# Tuning a nanobody against a bacterial YlxR family protein

The target was a bacterial YlxR family protein, with this sequence: MPTRTCVGCRRARPAGELVRLAASGGVLAVDRHGRLGGRGVYLCPDPSCVRAALRRRGLFSAALRRRVAVPDADTLVAAVVGGAEAAPRETTMPCGRAAGEK

The starting design was this nanobody: QVQLVESGGGVVQAGGSLRLSCAASGSRFRNGIMAWYRQAPGNVRRLVAAISRSGDSTNYEDSVRGRFTISRDNAENTVSLQMNSLKPEDTAIYYCNVIDVYAPNPDQLHSWGQGTQVTVSS

Predicted complex (target, then binder):
């Protein structure tokens, strides 16, 4: 499994432990299944990493080499952290996977 | 599950203005980004403008920057595109778009309206 760097905390981790984001038609999107083409950026499924990345203005556009509109912090946190559950991977996160937390 | 209805298209002379509006409905209209795309005859659909929920993040195609303004009204779940100084090359079908934060697949990320025609005569 390839290693990727979280753009929030800048630590290298296996790509399967990170959430991929990519450009989709000029907007930043979470790529939950690795199906968006082009360049990707990666974040830990952790609110602090998401917020750290968003504090750096233009980070996503620069890393993707495409201008993108970015979601507000609460929206992106919810998408990145709430979408971290993957049923076939049993690297247990100490997550609250309550049905209403999405 | 988001439904989008565009309005405000039409025929206008070069130099004129139009305002497009899009009403979004559905129980999950809390997406982070709304946008307008356009498709000219024989071309692919391309971003015109996008705006985050707060309005703090926008993205405009270079050819419309300074002439078009995207805005949204979160209380009414609408997004609008004010188009000033229109040129013949702005002629296209304009589509409203919403990014669904909870979409499981790329095919479900974007919700599209049916489009509204804008025609700018010289």
């Amino acid at each position: 499994m390839p290693t990727r760097t979280c753009v929030g905390c800048r630590r290298a981790r296996p790509a399967g432990e990170l959430v991929r984001l990519a450009a989709s038609g000029g907007v930043l999107a979470v790529d939950r299944h690795g199906r968006l083409g082009g360049r990707g950026v990666y974040l830990c499924p952790d609110p602090s990493c998401v917020r750290a990345a968003l504090r750096r203005r233009g980070l996503f556009s620069a890393a993707l080499r495409r201008r993108v509109a970015v979601p507000d912090a609460d929206t992106l946190v919810a998408a990145v952290v709430g979408g971290a559950e993957a049923a076939p991977r049993e690297t247990t996160m100490p997550c609250g996977r309550a049905a209403g937390e999405k | 599950q988001v439904q989008l209805v565009e309005s405000g298209g039409g025929v206008v002379q070069a130099g004129g203005s139009l305002r497009l509006s899009c009403a979004a409905s559905g129980s999950r209209f809390r997406n982070g980004i709304m946008a307008w795309y356009r498709q000219a005859p024989g071309n692919v659909r391309r971003l015109v403008a996008a705006i985050s929920r707060s309005g703090d993040s926008t993205n405009y195609e270079d050819s419309v920057r300074g002439r078009f303004t995207i805005s949204r009204d979160n209380a009414e779940n609408t997004v609008s595109l004010q188009m000033n100084s229109l040129k013949p090359e702005d002629t296209a079908i304009y589509y409203c778009n919403v990014i669904d934060v909870y979409a499981p697949n790329p095919d479900q990320l974007h919700s599209w309206g049916q489009g509204t025609q804008v025609t700018v005569s010289s």

Residues are numbered sequentially along each chain, without an antibody numbering scheme. All structures and binding effects here were predicted by computation, and none was measured.

The nanobody began with Ile33 of CDR1 against target Val27, Ala69, Val70 and Pro71. CDR2 followed the target loop from Arg67 to Asp72, making hydrogen bonds through Arg53, Ser54, Ser57 and Asn59. CDR3 reached target Ser24, Val27, Ala29, the stretch from Arg32 to Leu36, and the helix bearing Thr75 and Ala79. Framework residues met target Gly25, Gly26 and Arg67. This design was the first lead, and each round added mutations to the current lead.

## Round 1

Ser52 to Asp with Asn59 to Tyr was predicted to destabilize the complex greatly. Asp52 put a negative charge beside target Asp72, and the binder's Arg53 and Ser54 lost their hydrogen bonds to that residue. Tyr59 still lay against target Arg67 and Ala69, but gave up the asparagine's bonds to the backbone of Gly26 and Arg67. Either loss could have been costly.

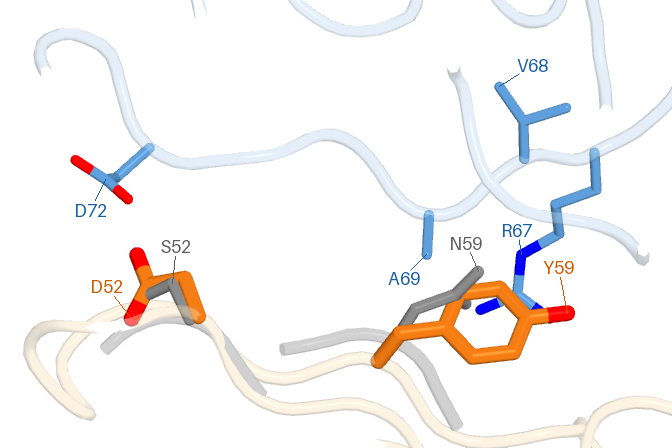
Ser52 to Asp and Asn59 to Tyr near target Arg67, Val68, Ala69 and Asp72, with old side chains gray, new ones orange and target residues blue. In every panel, a dashed line is a polar contact in that particular model; the text goes by what most predictions agree on, which may be fewer bonds.

## Round 2

Ser57 to Pro and Ile99 to Val scored below the current lead. Ser57 had hydrogen-bonded to the backbone of target Val70, whereas proline, which has no donor, made no lasting contact. Val99 still met target Val27, so the serine seemed the likelier loss.

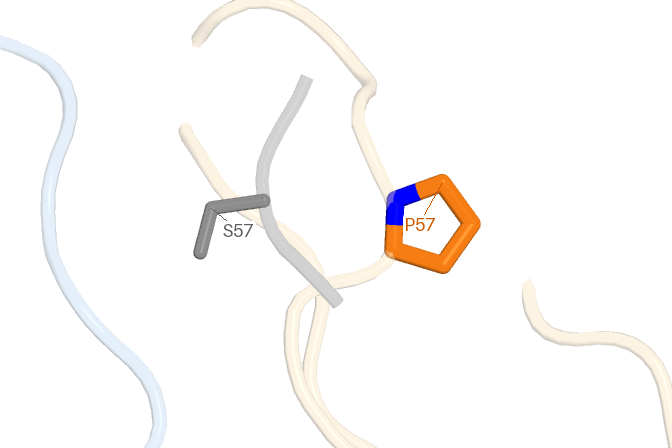
Ser57 to Pro, with no target residue near enough to draw.

## Round 3

With Arg53 to Tyr and Tyr102 to Leu, predicted affinity rose. Tyr102 had only grazed the target, but Leu102 settled on target Ala78 and Ala79, a small nonpolar helix face suited to an aliphatic side chain. That plausibly outweighed the loss of position 53's backbone bond to target Asp72 and the binder's Val101 leaving the helix. Both mutations were carried forward.

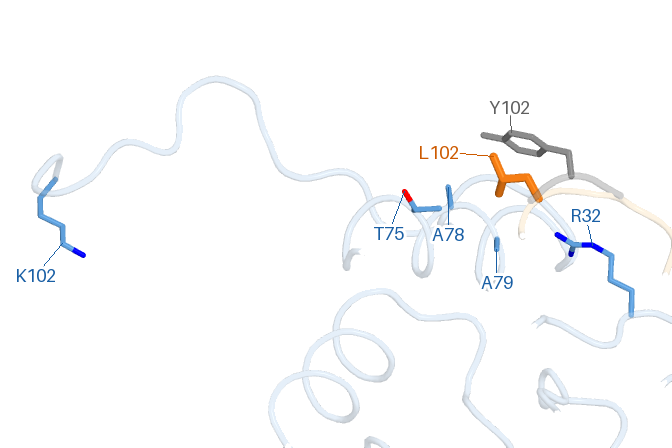
Tyr102 to Leu beside target Arg32, Thr75, Ala78 and Ala79.

## Round 4

Ser57 to Ala plus Leu102 to Asp made binding far less likely, by the model. No reliable pose emerged, so new contacts could not be read. Removing the hydroxyl that bonded to target Val70 and setting a charge against two alanines were both plausible causes.

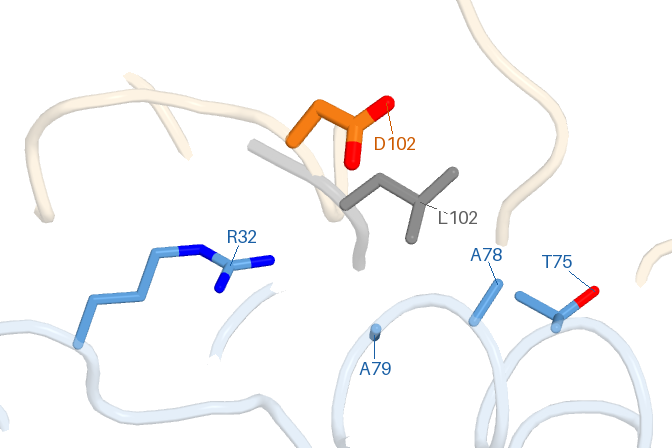
Leu102 to Asp near target Thr75, Ala78 and Ala79.

## Round 5

Ser52 to Thr and Ala103 to Ser scored far below the current lead. Thr52 gained contact with target Pro71 and a hydrogen bond to Asp72, while Ser103 held no contact. However, the binder's Ile33 came away from target Ala69 and Val70. The extra methyl at 52 may have crowded that neighboring packing.

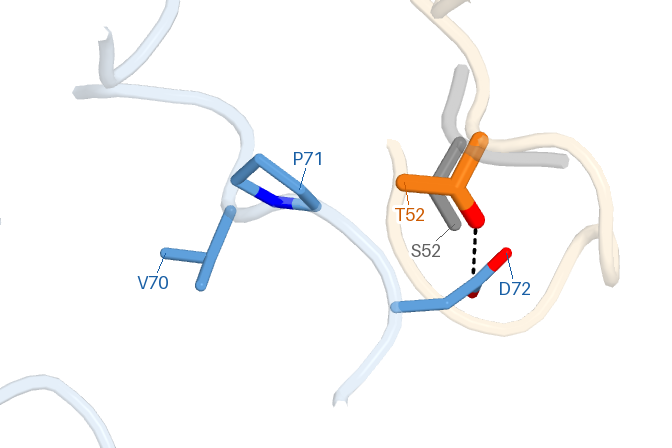
Ser52 to Thr beside target Val70, Pro71 and Asp72.

## Round 6

Ser52 to His with Asn105 to Thr sent predicted affinity sharply down. The model could not place the nanobody with confidence. Asn105 had only brushed target His33 and Arg35, so I would sooner suspect the bulk of a ring at 52.

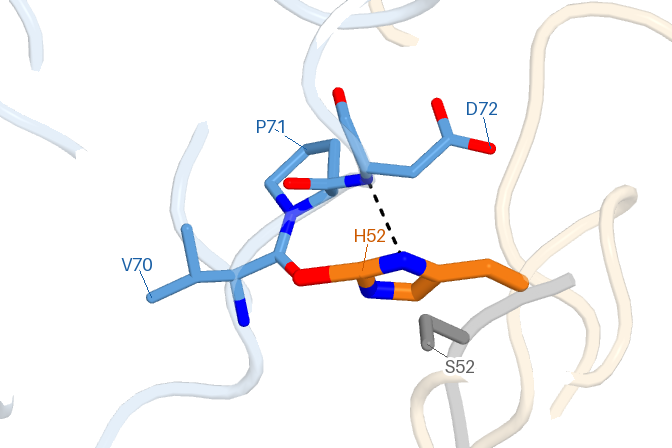
Ser52 to His near target Val70, Pro71 and Asp72.

## Round 7

Ile33 to Phe and Ile99 to Leu were predicted to destabilize the complex severely. Phe33 touched the same four target residues as the isoleucine, and Leu99 stayed on target Val27. The contacts did not explain the drop, though a poorer fit of shapes was possible.

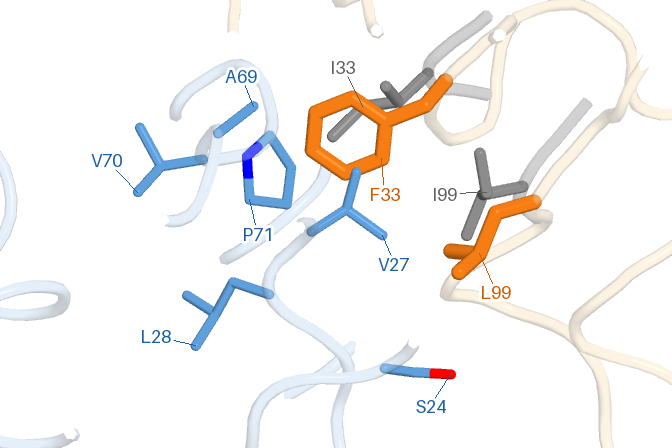
Ile33 to Phe and Ile99 to Leu around target Val27, Ala69, Val70 and Pro71.

## Round 8

Ser57 to Pro, this time with Leu102 to Phe, scored far below the current lead. Phe102 kept leucine's contacts with target Ala78 and Ala79, but proline again forfeited the bond to Val70. The binder's Ile33 also lost target Val27, and Asn59 lost its bond to target Gly26, suggesting a wider loosening.

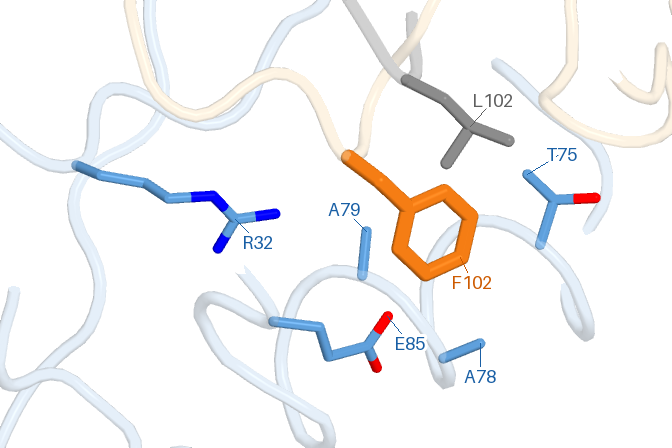
Leu102 to Phe beside target Thr75, Ala78 and Ala79.

## Round 9

Predicted affinity fell with Ser57 to Gly and Asn105 to Thr. Gly57 merely skimmed target Ala69 and Val70, Thr105 made no stable contact, and the binder's Ile33 slipped off target Val70. Like proline and alanine, glycine lacks the hydroxyl that seemed to secure this stretch.

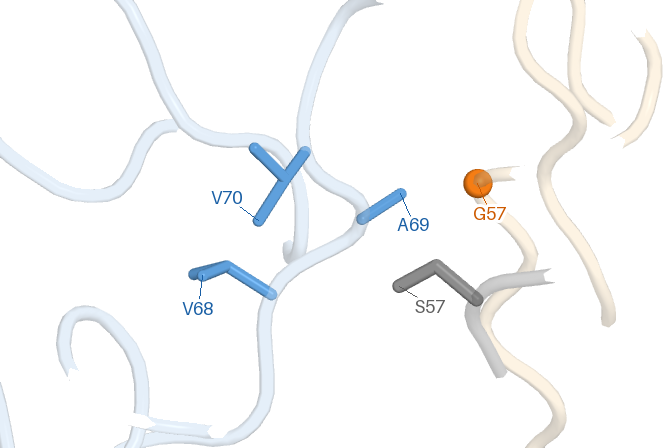
Ser57 to Gly near target Val68, Ala69 and Val70.

## Round 10

Ser52 to Tyr and Leu102 to Ile left the nanobody much less likely to bind, by the model. The pose was too uncertain to interpret. Tyrosine may have been too large for the space beside target Val70 and Asp72, although a poor fit of the β-branched Ile102 could not be excluded.

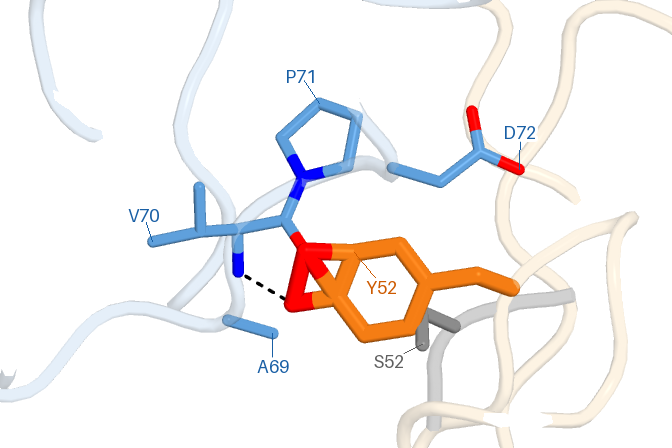
Ser52 to Tyr near target Ala69, Val70, Pro71 and Asp72.

## Round 11

Ile33 to Val with Tyr53 to Arg scored below the current lead. Arg53 recovered its backbone bond to target Asp72, but the shorter Val33 kept only target Val27 and Pro71, losing Ala69 and Val70. Isoleucine's extra carbon probably helped it span that patch.

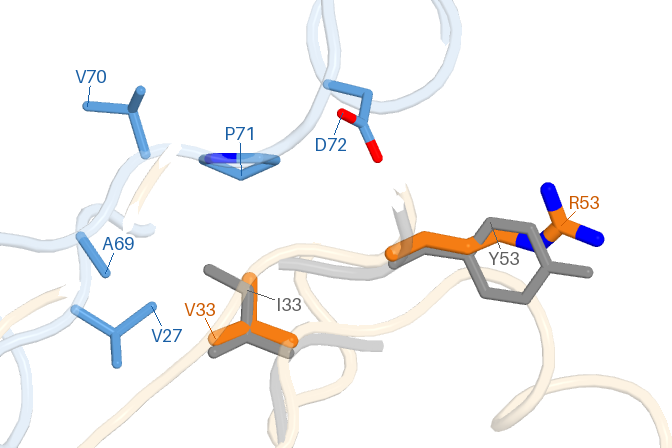
Ile33 to Val and Tyr53 to Arg with target Val27 and Ala69 through Asp72.

## Round 12

Ser52 to Asp together with Asn105 to Pro brought a steep fall in predicted affinity. No trustworthy pose resulted. Repulsion from target Asp72 may have recurred, and proline could also have distorted CDR3.

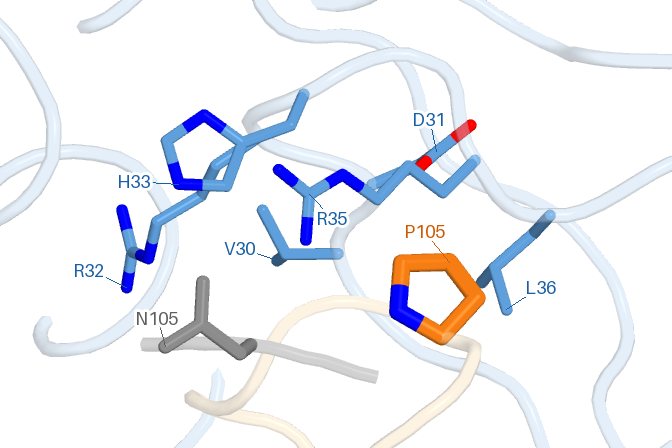
Asn105 to Pro, laid onto the earlier design's pose, near target Arg32, His33 and Arg35.

## Round 13

Asn59 to Gly and Leu109 to His were predicted to be strongly destabilizing. The model found no convincing arrangement. Glycine removed the side chain that bonded to target Gly26 and Arg67, and histidine replaced a nonpolar contact with target Ala29, so either could have been responsible.

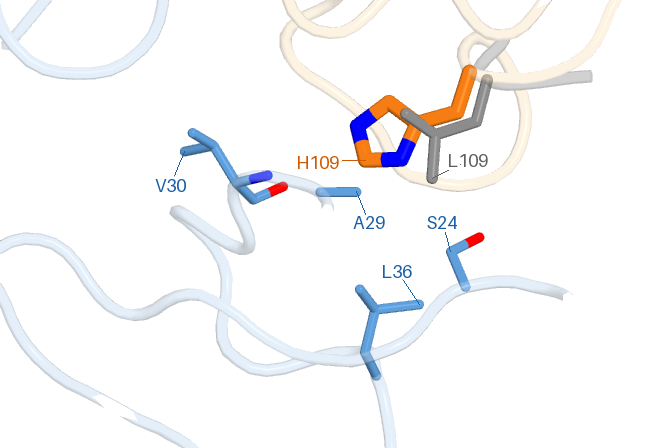
Leu109 to His near target Ser24, Ala29, Val30 and Leu36.

## Round 14

Ile99 to Phe and Val101 to Ile were predicted to stabilize the complex. Position 99 extended its reach from target Val27 alone to Leu28 and Ala29 as well. Position 101, previously on target Pro71 only, added Ala29, Val30 and Ala79. The larger side chains apparently filled nonpolar space between strand and helix, although the binder's Leu109 lost target Ala29. Both mutations joined the lead.

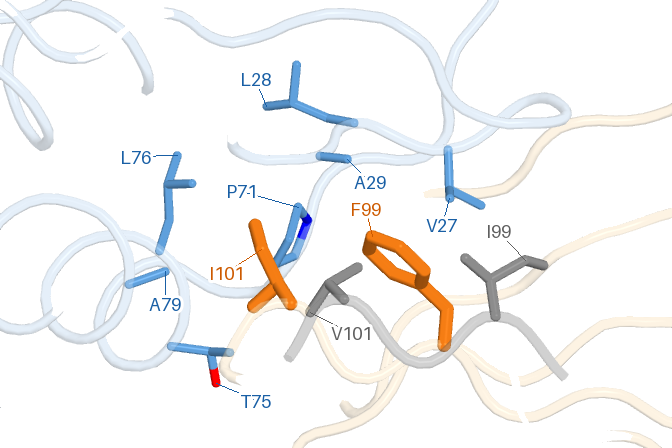
Ile99 to Phe and Val101 to Ile against target Val27, Leu28, Ala29, Pro71 and Ala79.

## Round 15

Tyr53 to Arg with Phe99 to Pro lowered predicted affinity. In a shifted pose, Arg53 bonded to target Asp72 and Thr75 and formed a salt bridge with Asp74. Pro99, however, kept only target Val27, while the binder's Ile101 and Leu102 lost packing against target Val30 and Ala78, respectively. The polar gains seemed not to repay the lost packing.

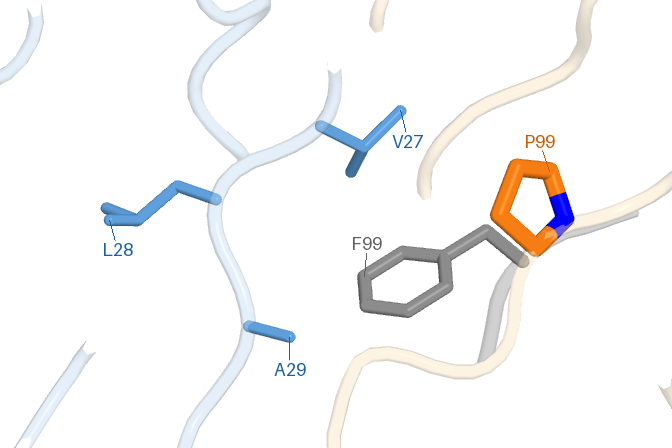
Phe99 to Pro beside target Val27, Leu28 and Ala29.

## Round 16

Ser54 to Leu and Pro104 to Gly scored far below the current lead. Ser54 had made two hydrogen bonds to target Asp72, whereas leucine merely rested against it, a poor partner for a carboxylate. Position 104 hardly touched the target either way, but glycine may have loosened CDR3, and the pose moved.

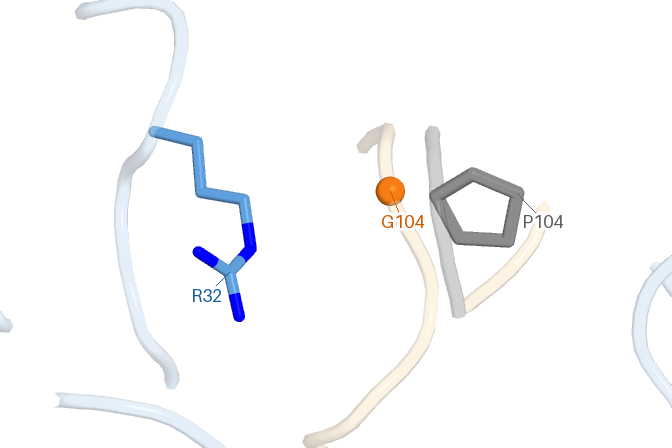
Pro104 to Gly near target Arg32.

## Round 17

Gly32 to Asn and Leu109 to Tyr made the nanobody more likely to bind, by the model. Leu109 had no steady partner by then, while Tyr109 laid its ring on target Ala29 and hydrogen-bonded to the backbone of Val30. The binder's position 32 stayed out of contact, so tyrosine was the likelier contributor, though it was not tested alone. Both mutations were kept.

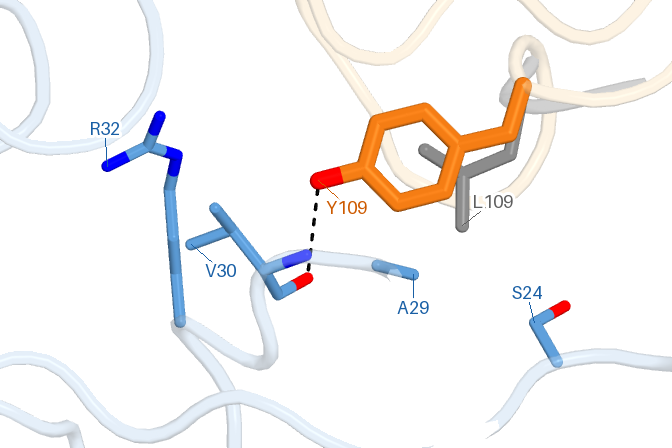
Leu109 to Tyr beside target Ser24, Ala29, Val30 and Arg32.

## Round 18

Asp107 to Leu with His110 to Met cut predicted affinity sharply. Asp107's salt bridge to target Arg35 and His110's hydrogen bond to target Ser24 both vanished, leaving only a Leu107 contact with Ser24. The pose shifted, and the binder's Phe99 and Ile101 lost part of their strand packing, so the polar pair may have held CDR3 in register.

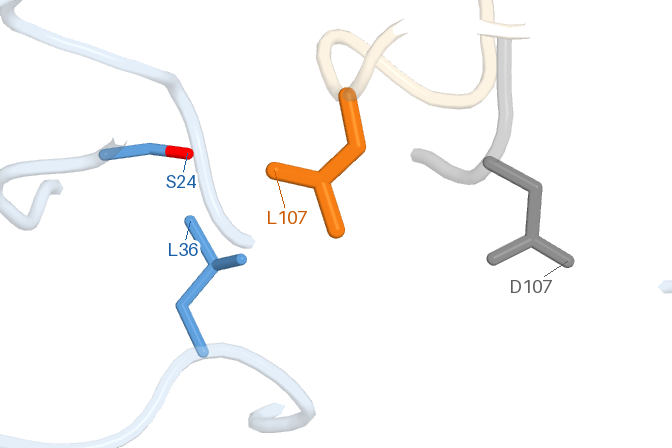
Asp107 to Leu near target Ser24 and Leu36.

## The best design

The round 17 design was best overall, with a confidently predicted interface, and it scored far above the start. It carried Gly32 to Asn, Arg53 to Tyr, Ile99 to Phe, Val101 to Ile, Tyr102 to Leu and Leu109 to Tyr.

Its sequence was: QVQLVESGGGVVQAGGSLRLSCAASGSRFRNNIMAWYRQAPGNVRRLVAAISYSGDSTNYEDSVRGRFTISRDNAENTVSLQMNSLKPEDTAIYYCNVFDILAPNPDQYHSWGQGTQVTVSS

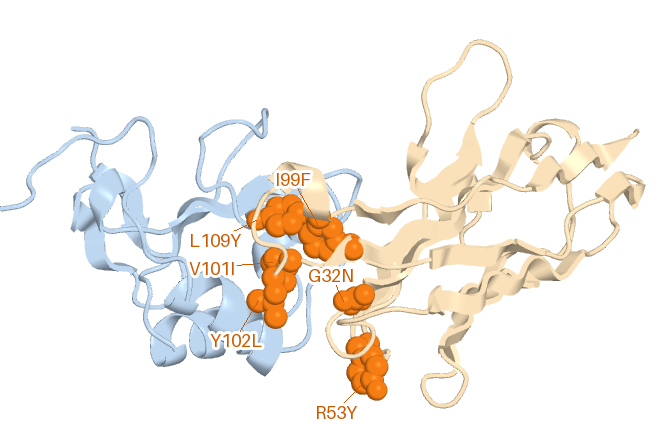
The final complex, with the target pale blue, the nanobody pale orange and the mutated side chains as orange spheres.

## What this target wants

Because mutations came in pairs, preferences at single positions remain inferences. The predictions favored a well-filled nonpolar center: binder Ile33 across target Val27 and Ala69 through Pro71, Phe99 on Val27 through Ala29, Ile101 between strand and helix, and Leu102 on Thr75, Ala78 and Ala79. Binder Tyr109 added both packing and a backbone hydrogen bond along the strand.

Around that center, they favored polar anchors. Binder Ser52 and Ser54 bonded to target Asp72, Ser57 to the Val70 backbone, and Asn59 to the Gly26 and Arg67 backbones. In CDR3, Asp107 paired with target Arg35 and His110 with target Ser24.

The model argued against anything larger than serine at binder position 52, including an acid facing target Asp72. It also disfavored resizing Ile33, shrinking position 99, placing a charge at 102, or trading the polar anchors for side chains unable to make their bonds.